The binder covered an exposed β-strand edge on the DNA repair protein RadC from Gammaproteobacteria, along with a helix on one side of that edge and a largely hydrophobic sheet face on the other. It was a minibinder of 72 residues.

Target sequence: MIYPRTIVKRAIELNAAAVILAHNHPSGCTSRSEADRIITDRLRAALELVDVRILDHVIVGKGDPYSFAEAGLL

Starting binder: MKGLLVIAQFNDPDGPVLAEKFYDVLEATIKKHGLDPSKAKYAKAIGENPDDLEVNDDPFKDKEAFIKFLLQ

Folding the sequences together gives this model.
């Protein structure tokens, strides 16, 4: 599980200006869930407060990967 | 603030196959955004402790090493 505070802390520690997120679903499915969208929106809001950009969130699995940026959600 | 941080949560019984795909997809994604993969840092979530992120300072230098790092 990924918490916004952890991502923000690490981004600041590493002097990151940008972040890319990636994960897999246990099923191997690359479809975006509503939970994926909700956490992505929360992380974007938190990172914007500290001037860090989410460039993409990619779901990797057995099929074609899903990109939030390509879907217009980022 | 000058860097790129890639953060991934990886957990899959087909490990090596999916780990290689993670590398390929992440490298392509970085390039698609006009950035250099050699400048990226990678942090992976380590098991039971959500605050423990292990960092690889040069994840796209060696694909086999990155796959091993993911599978640890």
């Amino acid at each position: 599980m990924i918490y916004p505070r952890t991502i923000v802390k690490r981004a600041i520690e590493l002097n990151a200006a940008a972040v890319i997120l990636a994960h897999n679903h246990p099923s191997g499915c690359t479809s975006r869930s509503e939970a994926d969208r909700i956490i992505t929106d929360r992380l974007r809001a938190a990172l914007e407060l500290v001037d860090v950009r989410i460039l993409d969130h990619v779901i990797v699995g057995k099929g074609d990967p899903y990109s939030f940026a390509e879907a217009g959600l980022l | 603030m000058k860097g790129l941080l890639v953060i991934a949560q990886f957990n899959d019984p087909d490990g090596p196959v999916l780990a290689e795909k993670f590398y390929d997809v992440l490298e392509a994604t970085i390039k698609k955004h006009g950035l250099d993969p050699s400048k990226a840092k990678y942090a992976k979530a380590i098991g039971e402790n959500p605050d423990d992120l292990e960092v690889n300072d040069d994840p796209f230098k060696d694909k086999e090493a990155f796959i091993k790092f993911l599978l640890q």

All structures and binding changes here were computed by a prediction model, and none was measured.

At the start, binder G3, L5, I7 and Q9 made backbone hydrogen bonds along the target from N15 to A22. The binder's first helix lay across the sheet, with F22 and V25 meeting target V60, while binder L53 and V55 rested against the target helix around R10. Each mutant was made from the best design so far, which I call the reference, and its swaps were kept only if it did better.

V25M changed a valine on the binder helix that sat against target V60 and P65. When it was applied, predicted binding went down. The methionine kept P65 but traded V60 for V58, and nearby binder F22 lost target H23. A short, branched side chain probably fitted better between helix and sheet than a long, flexible one.

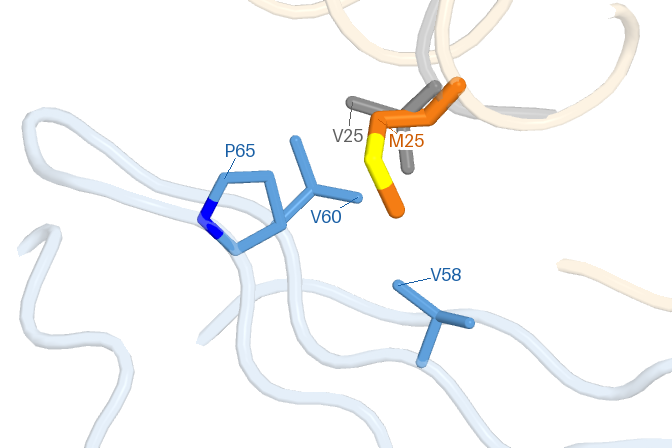
V25M beside target V58, V60 and P65, with the old side chain in gray, the new one in orange and target residues in blue. In every panel, a dashed line is a polar contact in that particular model; a bond that most other predictions lack is treated as absent in the text.

F10Y and D12E came together in the loop after the binder's first strand, where both original residues only grazed target N24. The model said the pair left the interface intact. Both new side chains stayed peripheral, with E12 also brushing target P26. Binder N11 gained contacts while L5 and A8 lost some, perhaps an even trade.

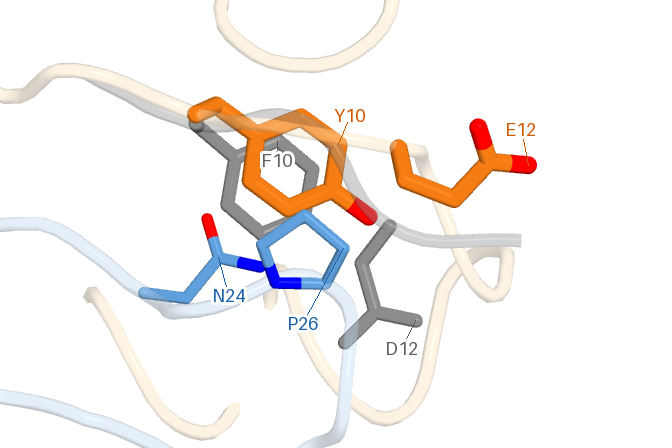
F10Y and D12E with target N24 and P26.

D12E was then made alone, lengthening the aspartate that skimmed target N24. Relative to the reference, it seemed to leave predicted complex formation unaffected. The glutamate found no steady partner, which suggested that the interface depended little on either acid.

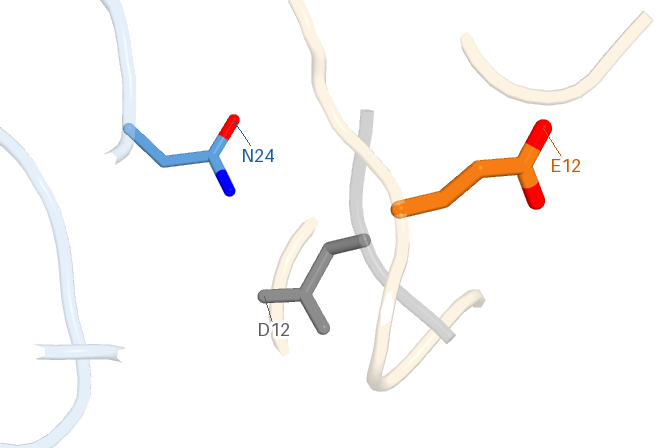
D12E with target N24.

The next mutant combined I30V, at a helix position that scarcely reached target I20, with L53F in the third strand. Binder L53 had lain against target T6 and R10, with a backbone hydrogen bond to R10. With both swapped in, the design was expected to bind just like the reference. F53 kept only the packing against R10, so the larger ring apparently offered no advantage, and V30 remained marginal.

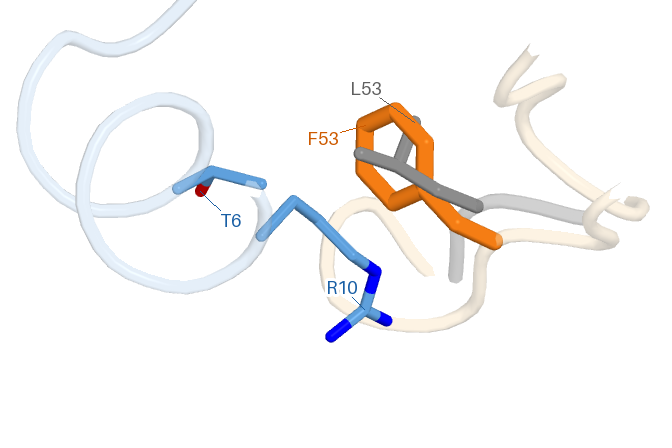
L53F with target T6 and R10.

L4A and K21S shortened two side chains. Binder L4, on the first strand, had covered target A18, V19 and I20, while K21, on the helix, leaned on target V60 and hydrogen-bonded to the backbone of G61, K62 and G63. With both applied, predicted binding stayed flat. A4 only brushed A18, and S21 only V60. The lost contacts looked substantial, and the structure did not explain why they cost nothing.

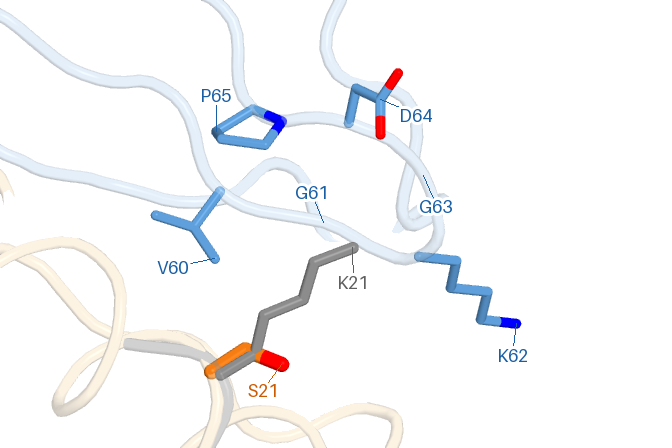
K21S with the target stretch from V60 to P65.

I30V on its own took a methyl group from the helix residue at the fringe of target I20. According to the model, the interface held as before. Valine made the same glancing contact, and presumably remained hydrophobic enough to stand in for isoleucine.

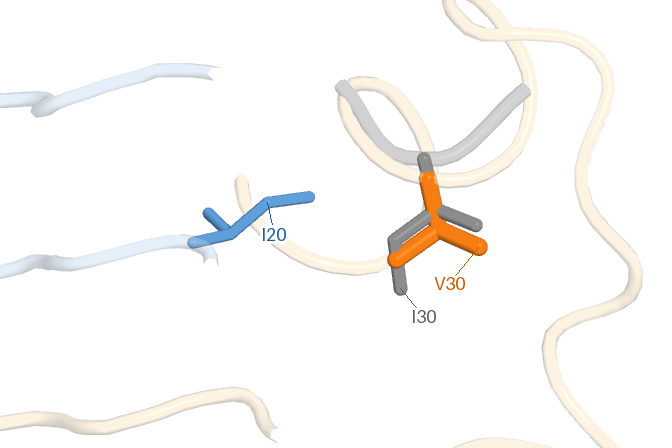
I30V with target I20.

G3L put a side chain at the start of the first strand, where glycine had offered only backbone hydrogen bonds to target N15, A17 and A18. Relative to the reference, it appeared to favor complex formation in the prediction, and this mutant became the new reference. L3 settled onto target A18, V19 and I20, the patch binder L4 had held. L4 left A18 and I20, binder K2 took up a backbone bond to target A17, and binder M1 reached A18.

I read this as the strand slipping along the target by one residue. Because side chains alternate between the faces of a strand, such a slip would give the neighbors new jobs too, so the gain may have come from the whole rearrangement as much as from the leucine's packing.

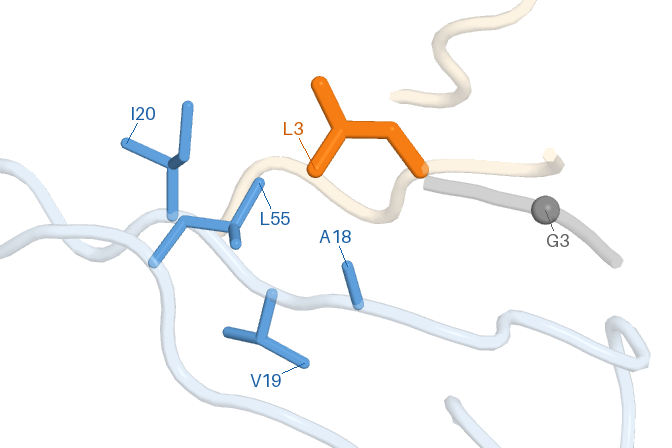
G3L with target A18, V19, I20 and L55, the old binder laid onto the new pose.

L35Y altered a loop residue beyond the binder helix that just reached target L55. With tyrosine swapped in, the modelled binding matched that of the G3L reference. The ring lay against target A18 and L55, but binder M1 lost its hold on target A17 and A18, so one contact may simply have replaced another.

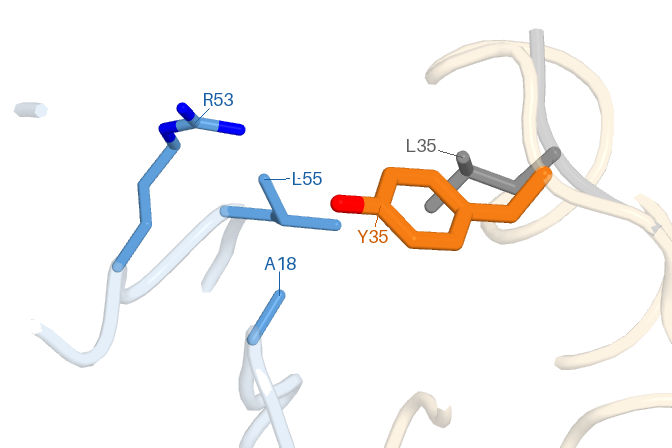
L35Y with target A18, R53 and L55.

P50I replaced a binder loop proline that rested on target T6. When the swap was applied, computed binding held level. Isoleucine rested on the same threonine. Far from the swap, binder F10 gained a backbone hydrogen bond to target N24 and packing against P26, with no evident benefit.

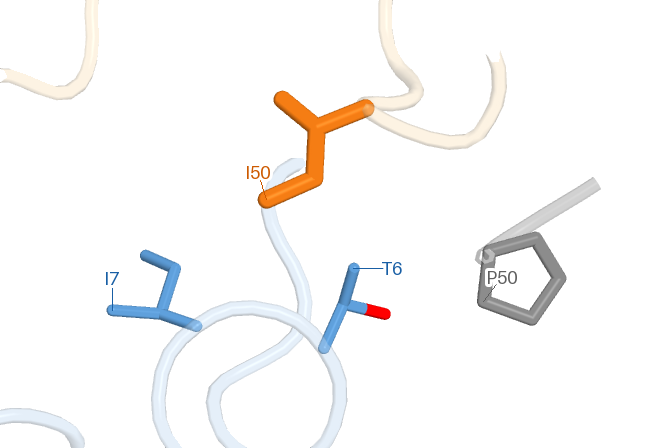
P50I with target T6 and I7, the old binder superimposed on the new pose.

K21A removed the helix lysine that lay along target V60 and G61 and bonded to the backbone from G61 to G63. The model reported an interface about as good as before. Alanine only grazed V60, while binder V25 picked up target V58. As with the earlier serine, the lysine seemed dispensable, perhaps because exposed hydrogen bonds gain little over bonds to water.

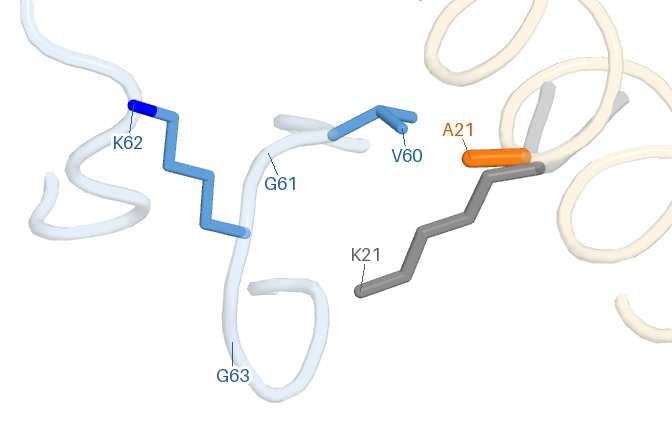
K21A with target V60, G61, K62 and G63.

Q9P fell just past the first strand, where the glutamine by now made only light contact with target N24 and P26. Compared with the reference, it was predicted to favor complex formation, and it was carried forward with G3L. Proline itself hardly met N24, but binder F10 gained its backbone bond to N24 and packing against P26, and binder H33 bonded to target D56. Proline restricts the backbone and may have steadied the loop. The F10 contacts alone were an incomplete explanation, since they had also appeared with P50I.

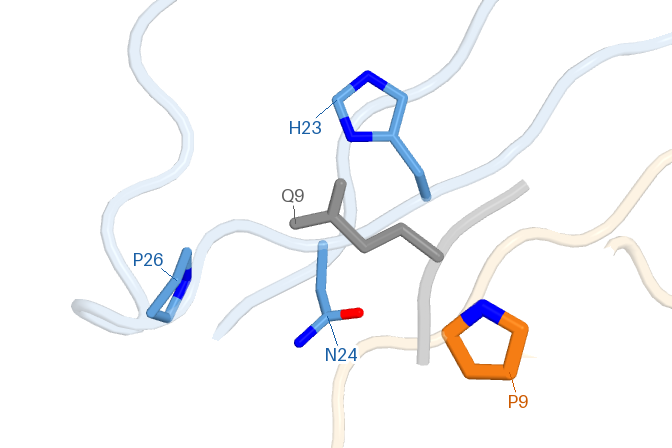
Q9P with target H23, N24 and P26.

F22M exchanged the helix phenylalanine that spanned target A22, H23, N24 and V60. With methionine swapped in, the design ended up a weaker binder in the prediction. M22 kept the other partners but lost N24, and the contacts just gained by binder F10 and H33 disappeared, although L18 moved onto target V60 and G61. The broad, rigid ring probably filled this site and supported the adjacent loop better than a flexible chain could.

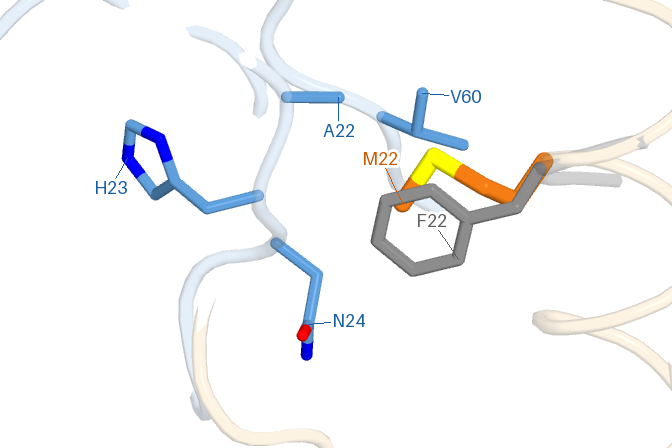
F22M with target A22, H23, N24 and V60.

I30V returned on the reference carrying G3L and Q9P, with the isoleucine still at the edge of target I20. Once it was applied, predicted binding stayed where it was. Valine was equally peripheral, and new packing by binder T29 on target I20 and K32 on target E70 made no clear difference.

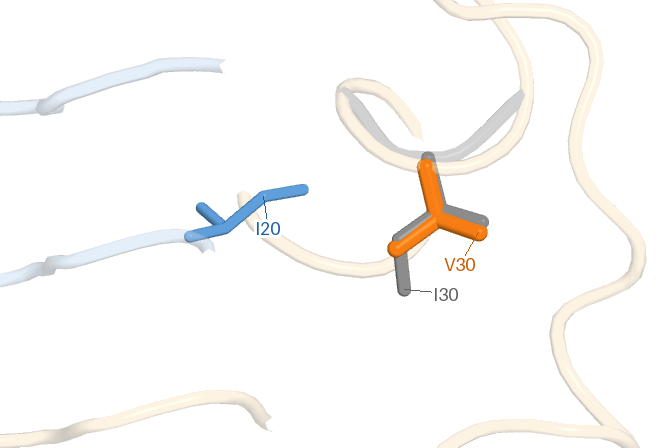
I30V beside target I20.

K41F replaced a lysine on the binder's second strand that skimmed target L14. The model said the interface was neither stronger nor weaker. The ring did settle against L14, while binder L4 lost target V19. Extra hydrophobic contact at this rim apparently added little.

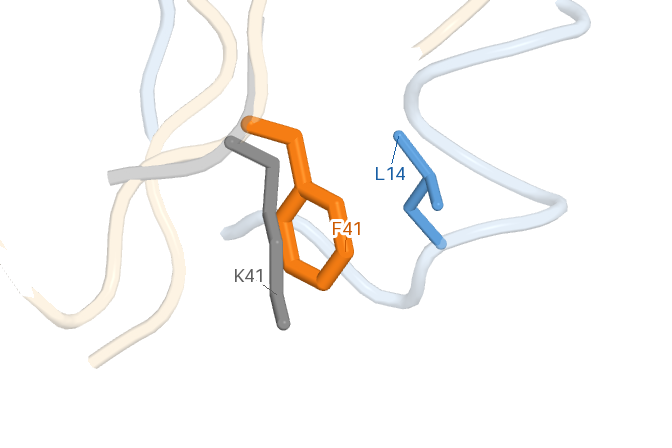
K41F with target L14.

I7L moved the branch point of a first-strand side chain that by then only brushed target A22. Relative to the reference, it seemed to disfavor the modelled complex. Leucine actually sat more closely against A22, and binder D51 gained a salt bridge to target K9. However, binder K2 lost its contacts with target L14 and A16, and F10 lost its bond to N24. β-branched residues favor extended backbones, so leucine may have unsettled the strand at both ends.

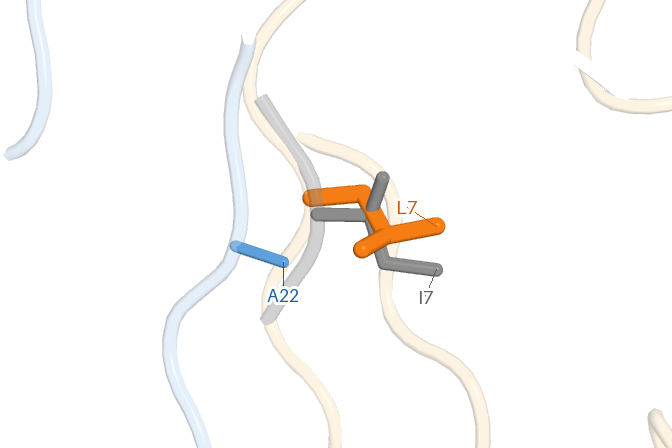
I7L with target A22.

K2F changed the lysine just ahead of the first strand, which hydrogen-bonded to the backbone of target L14, lay against A16 and paired its own backbone with A17 and A18. Swapping in phenylalanine gave what was predicted to be a weaker binder. F2 only packed against A18, the backbone pairing was gone, and binder M1 and F10 lost contacts too. The ring probably drew the terminus out of its paired position.

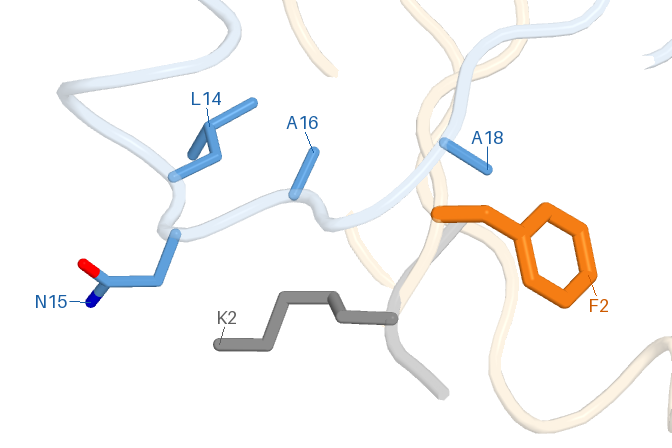
K2F with target L14, N15, A16 and A18.

I30D put a carboxylate on the binder helix where isoleucine had barely reached target I20. When it was applied, predicted binding fell sharply. Aspartate touched I20 just as lightly, so direct contact did not explain the drop, though distant binder K2 and F10 both lost hydrogen bonds. Since valine was tolerated, I suspect this position belonged to the binder's own hydrophobic core, where a charged residue with poor helix propensity would be costly.

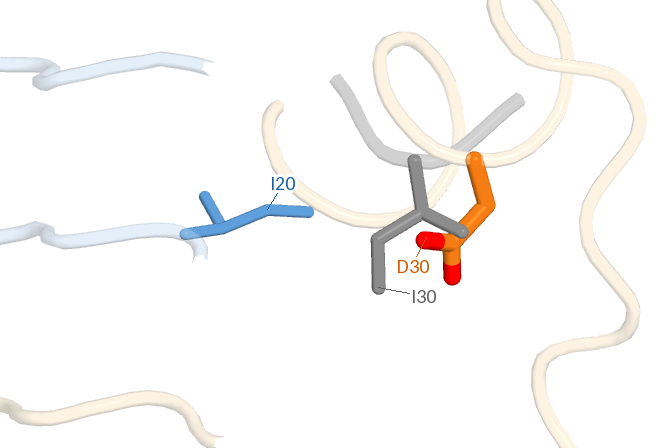
I30D with target I20.

F10Y added a hydroxyl to the loop phenylalanine, which now lay against target N24 and P26 and bonded to N24 through its backbone. The model found the interface unimpaired and no better. Tyrosine reproduced those contacts, suggesting that the ring and backbone did the work and the hydroxyl was incidental.

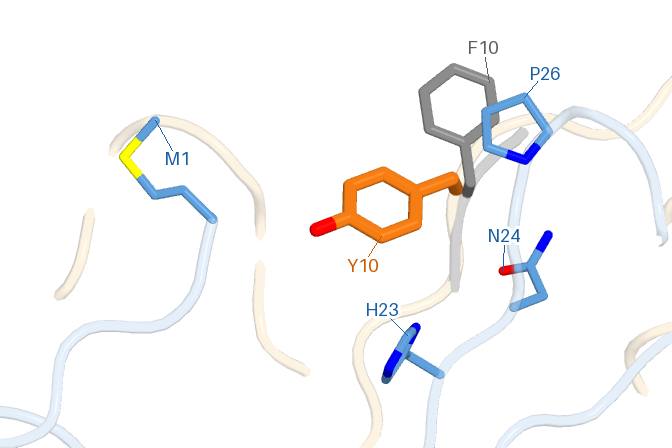
F10Y with target M1, H23, N24 and P26.

P13E and P50G removed two binder loop prolines, the first with no steady target partner and the second just touching target T6. Relative to the reference, the pair was predicted to favor complex formation, and both swaps were kept. E13 also had no steady partner, while G50 lightly approached target M1, I2, Y3 and T6. Binder K2 gained target N15 but lost its bond to L14, L4 traded target A11 and V19 for L14, and A8 met target H23. Glycine may have let its loop settle near the target's N-terminus, but neither swap was tested alone, so the credit could not be divided.

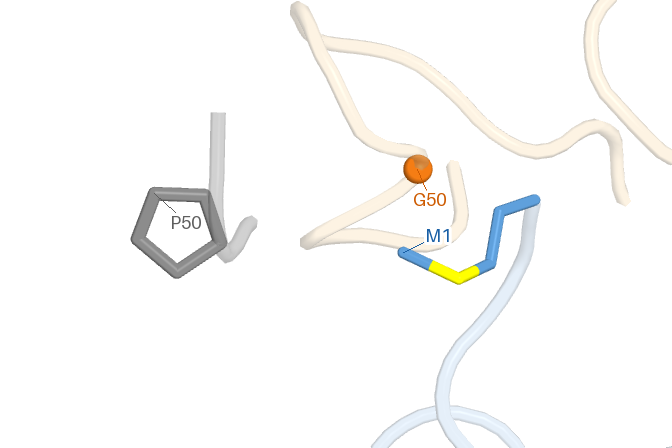
P50G with target M1, the old binder laid onto the new pose.

That mutant, carrying G3L, Q9P, P13E and P50G, was the best overall. It fared far better than the starting design in the predictions, and its interface was modelled with confidence.

Final binder: MKLLLVIAPFNDEDGPVLAEKFYDVLEATIKKHGLDPSKAKYAKAIGENGDDLEVNDDPFKDKEAFIKFLLQ

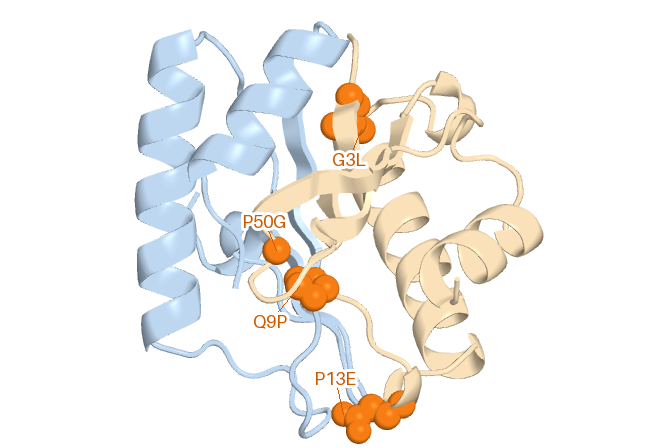
The whole final complex, with the target in pale blue, the binder in pale orange and side chains that differ from the start as orange spheres.

What the predictions favored against this target was a strand paired along its edge from A17 to A22. In the final binder, K2, L4, V6 and A8 supplied the backbone bonds. Hydrophobic L3 and L5 covered target I20 on one face, while L4 and V6 met the target helix on the other, alongside binder L53 and V55. Leucine was preferred to glycine at binder position 3, lysine to phenylalanine at 2, and isoleucine to leucine at 7. Just beyond the strand, proline was favored at 9, and either phenylalanine or tyrosine served at 10.

On the binder helix, the predictions favored an aromatic ring at 22, between target A22 and V60, a compact valine at 25, and a hydrophobic residue at 30. Glutamate at 13 and glycine at 50 were supported only as a pair. The hydrogen bonds of binder K21 appeared optional, and new rings at 35, 41 or 53 brought no evident gain. The swaps the predictions argued against were methionine at 22 or 25, those that disturbed the paired strand and, most of all, aspartate at 30.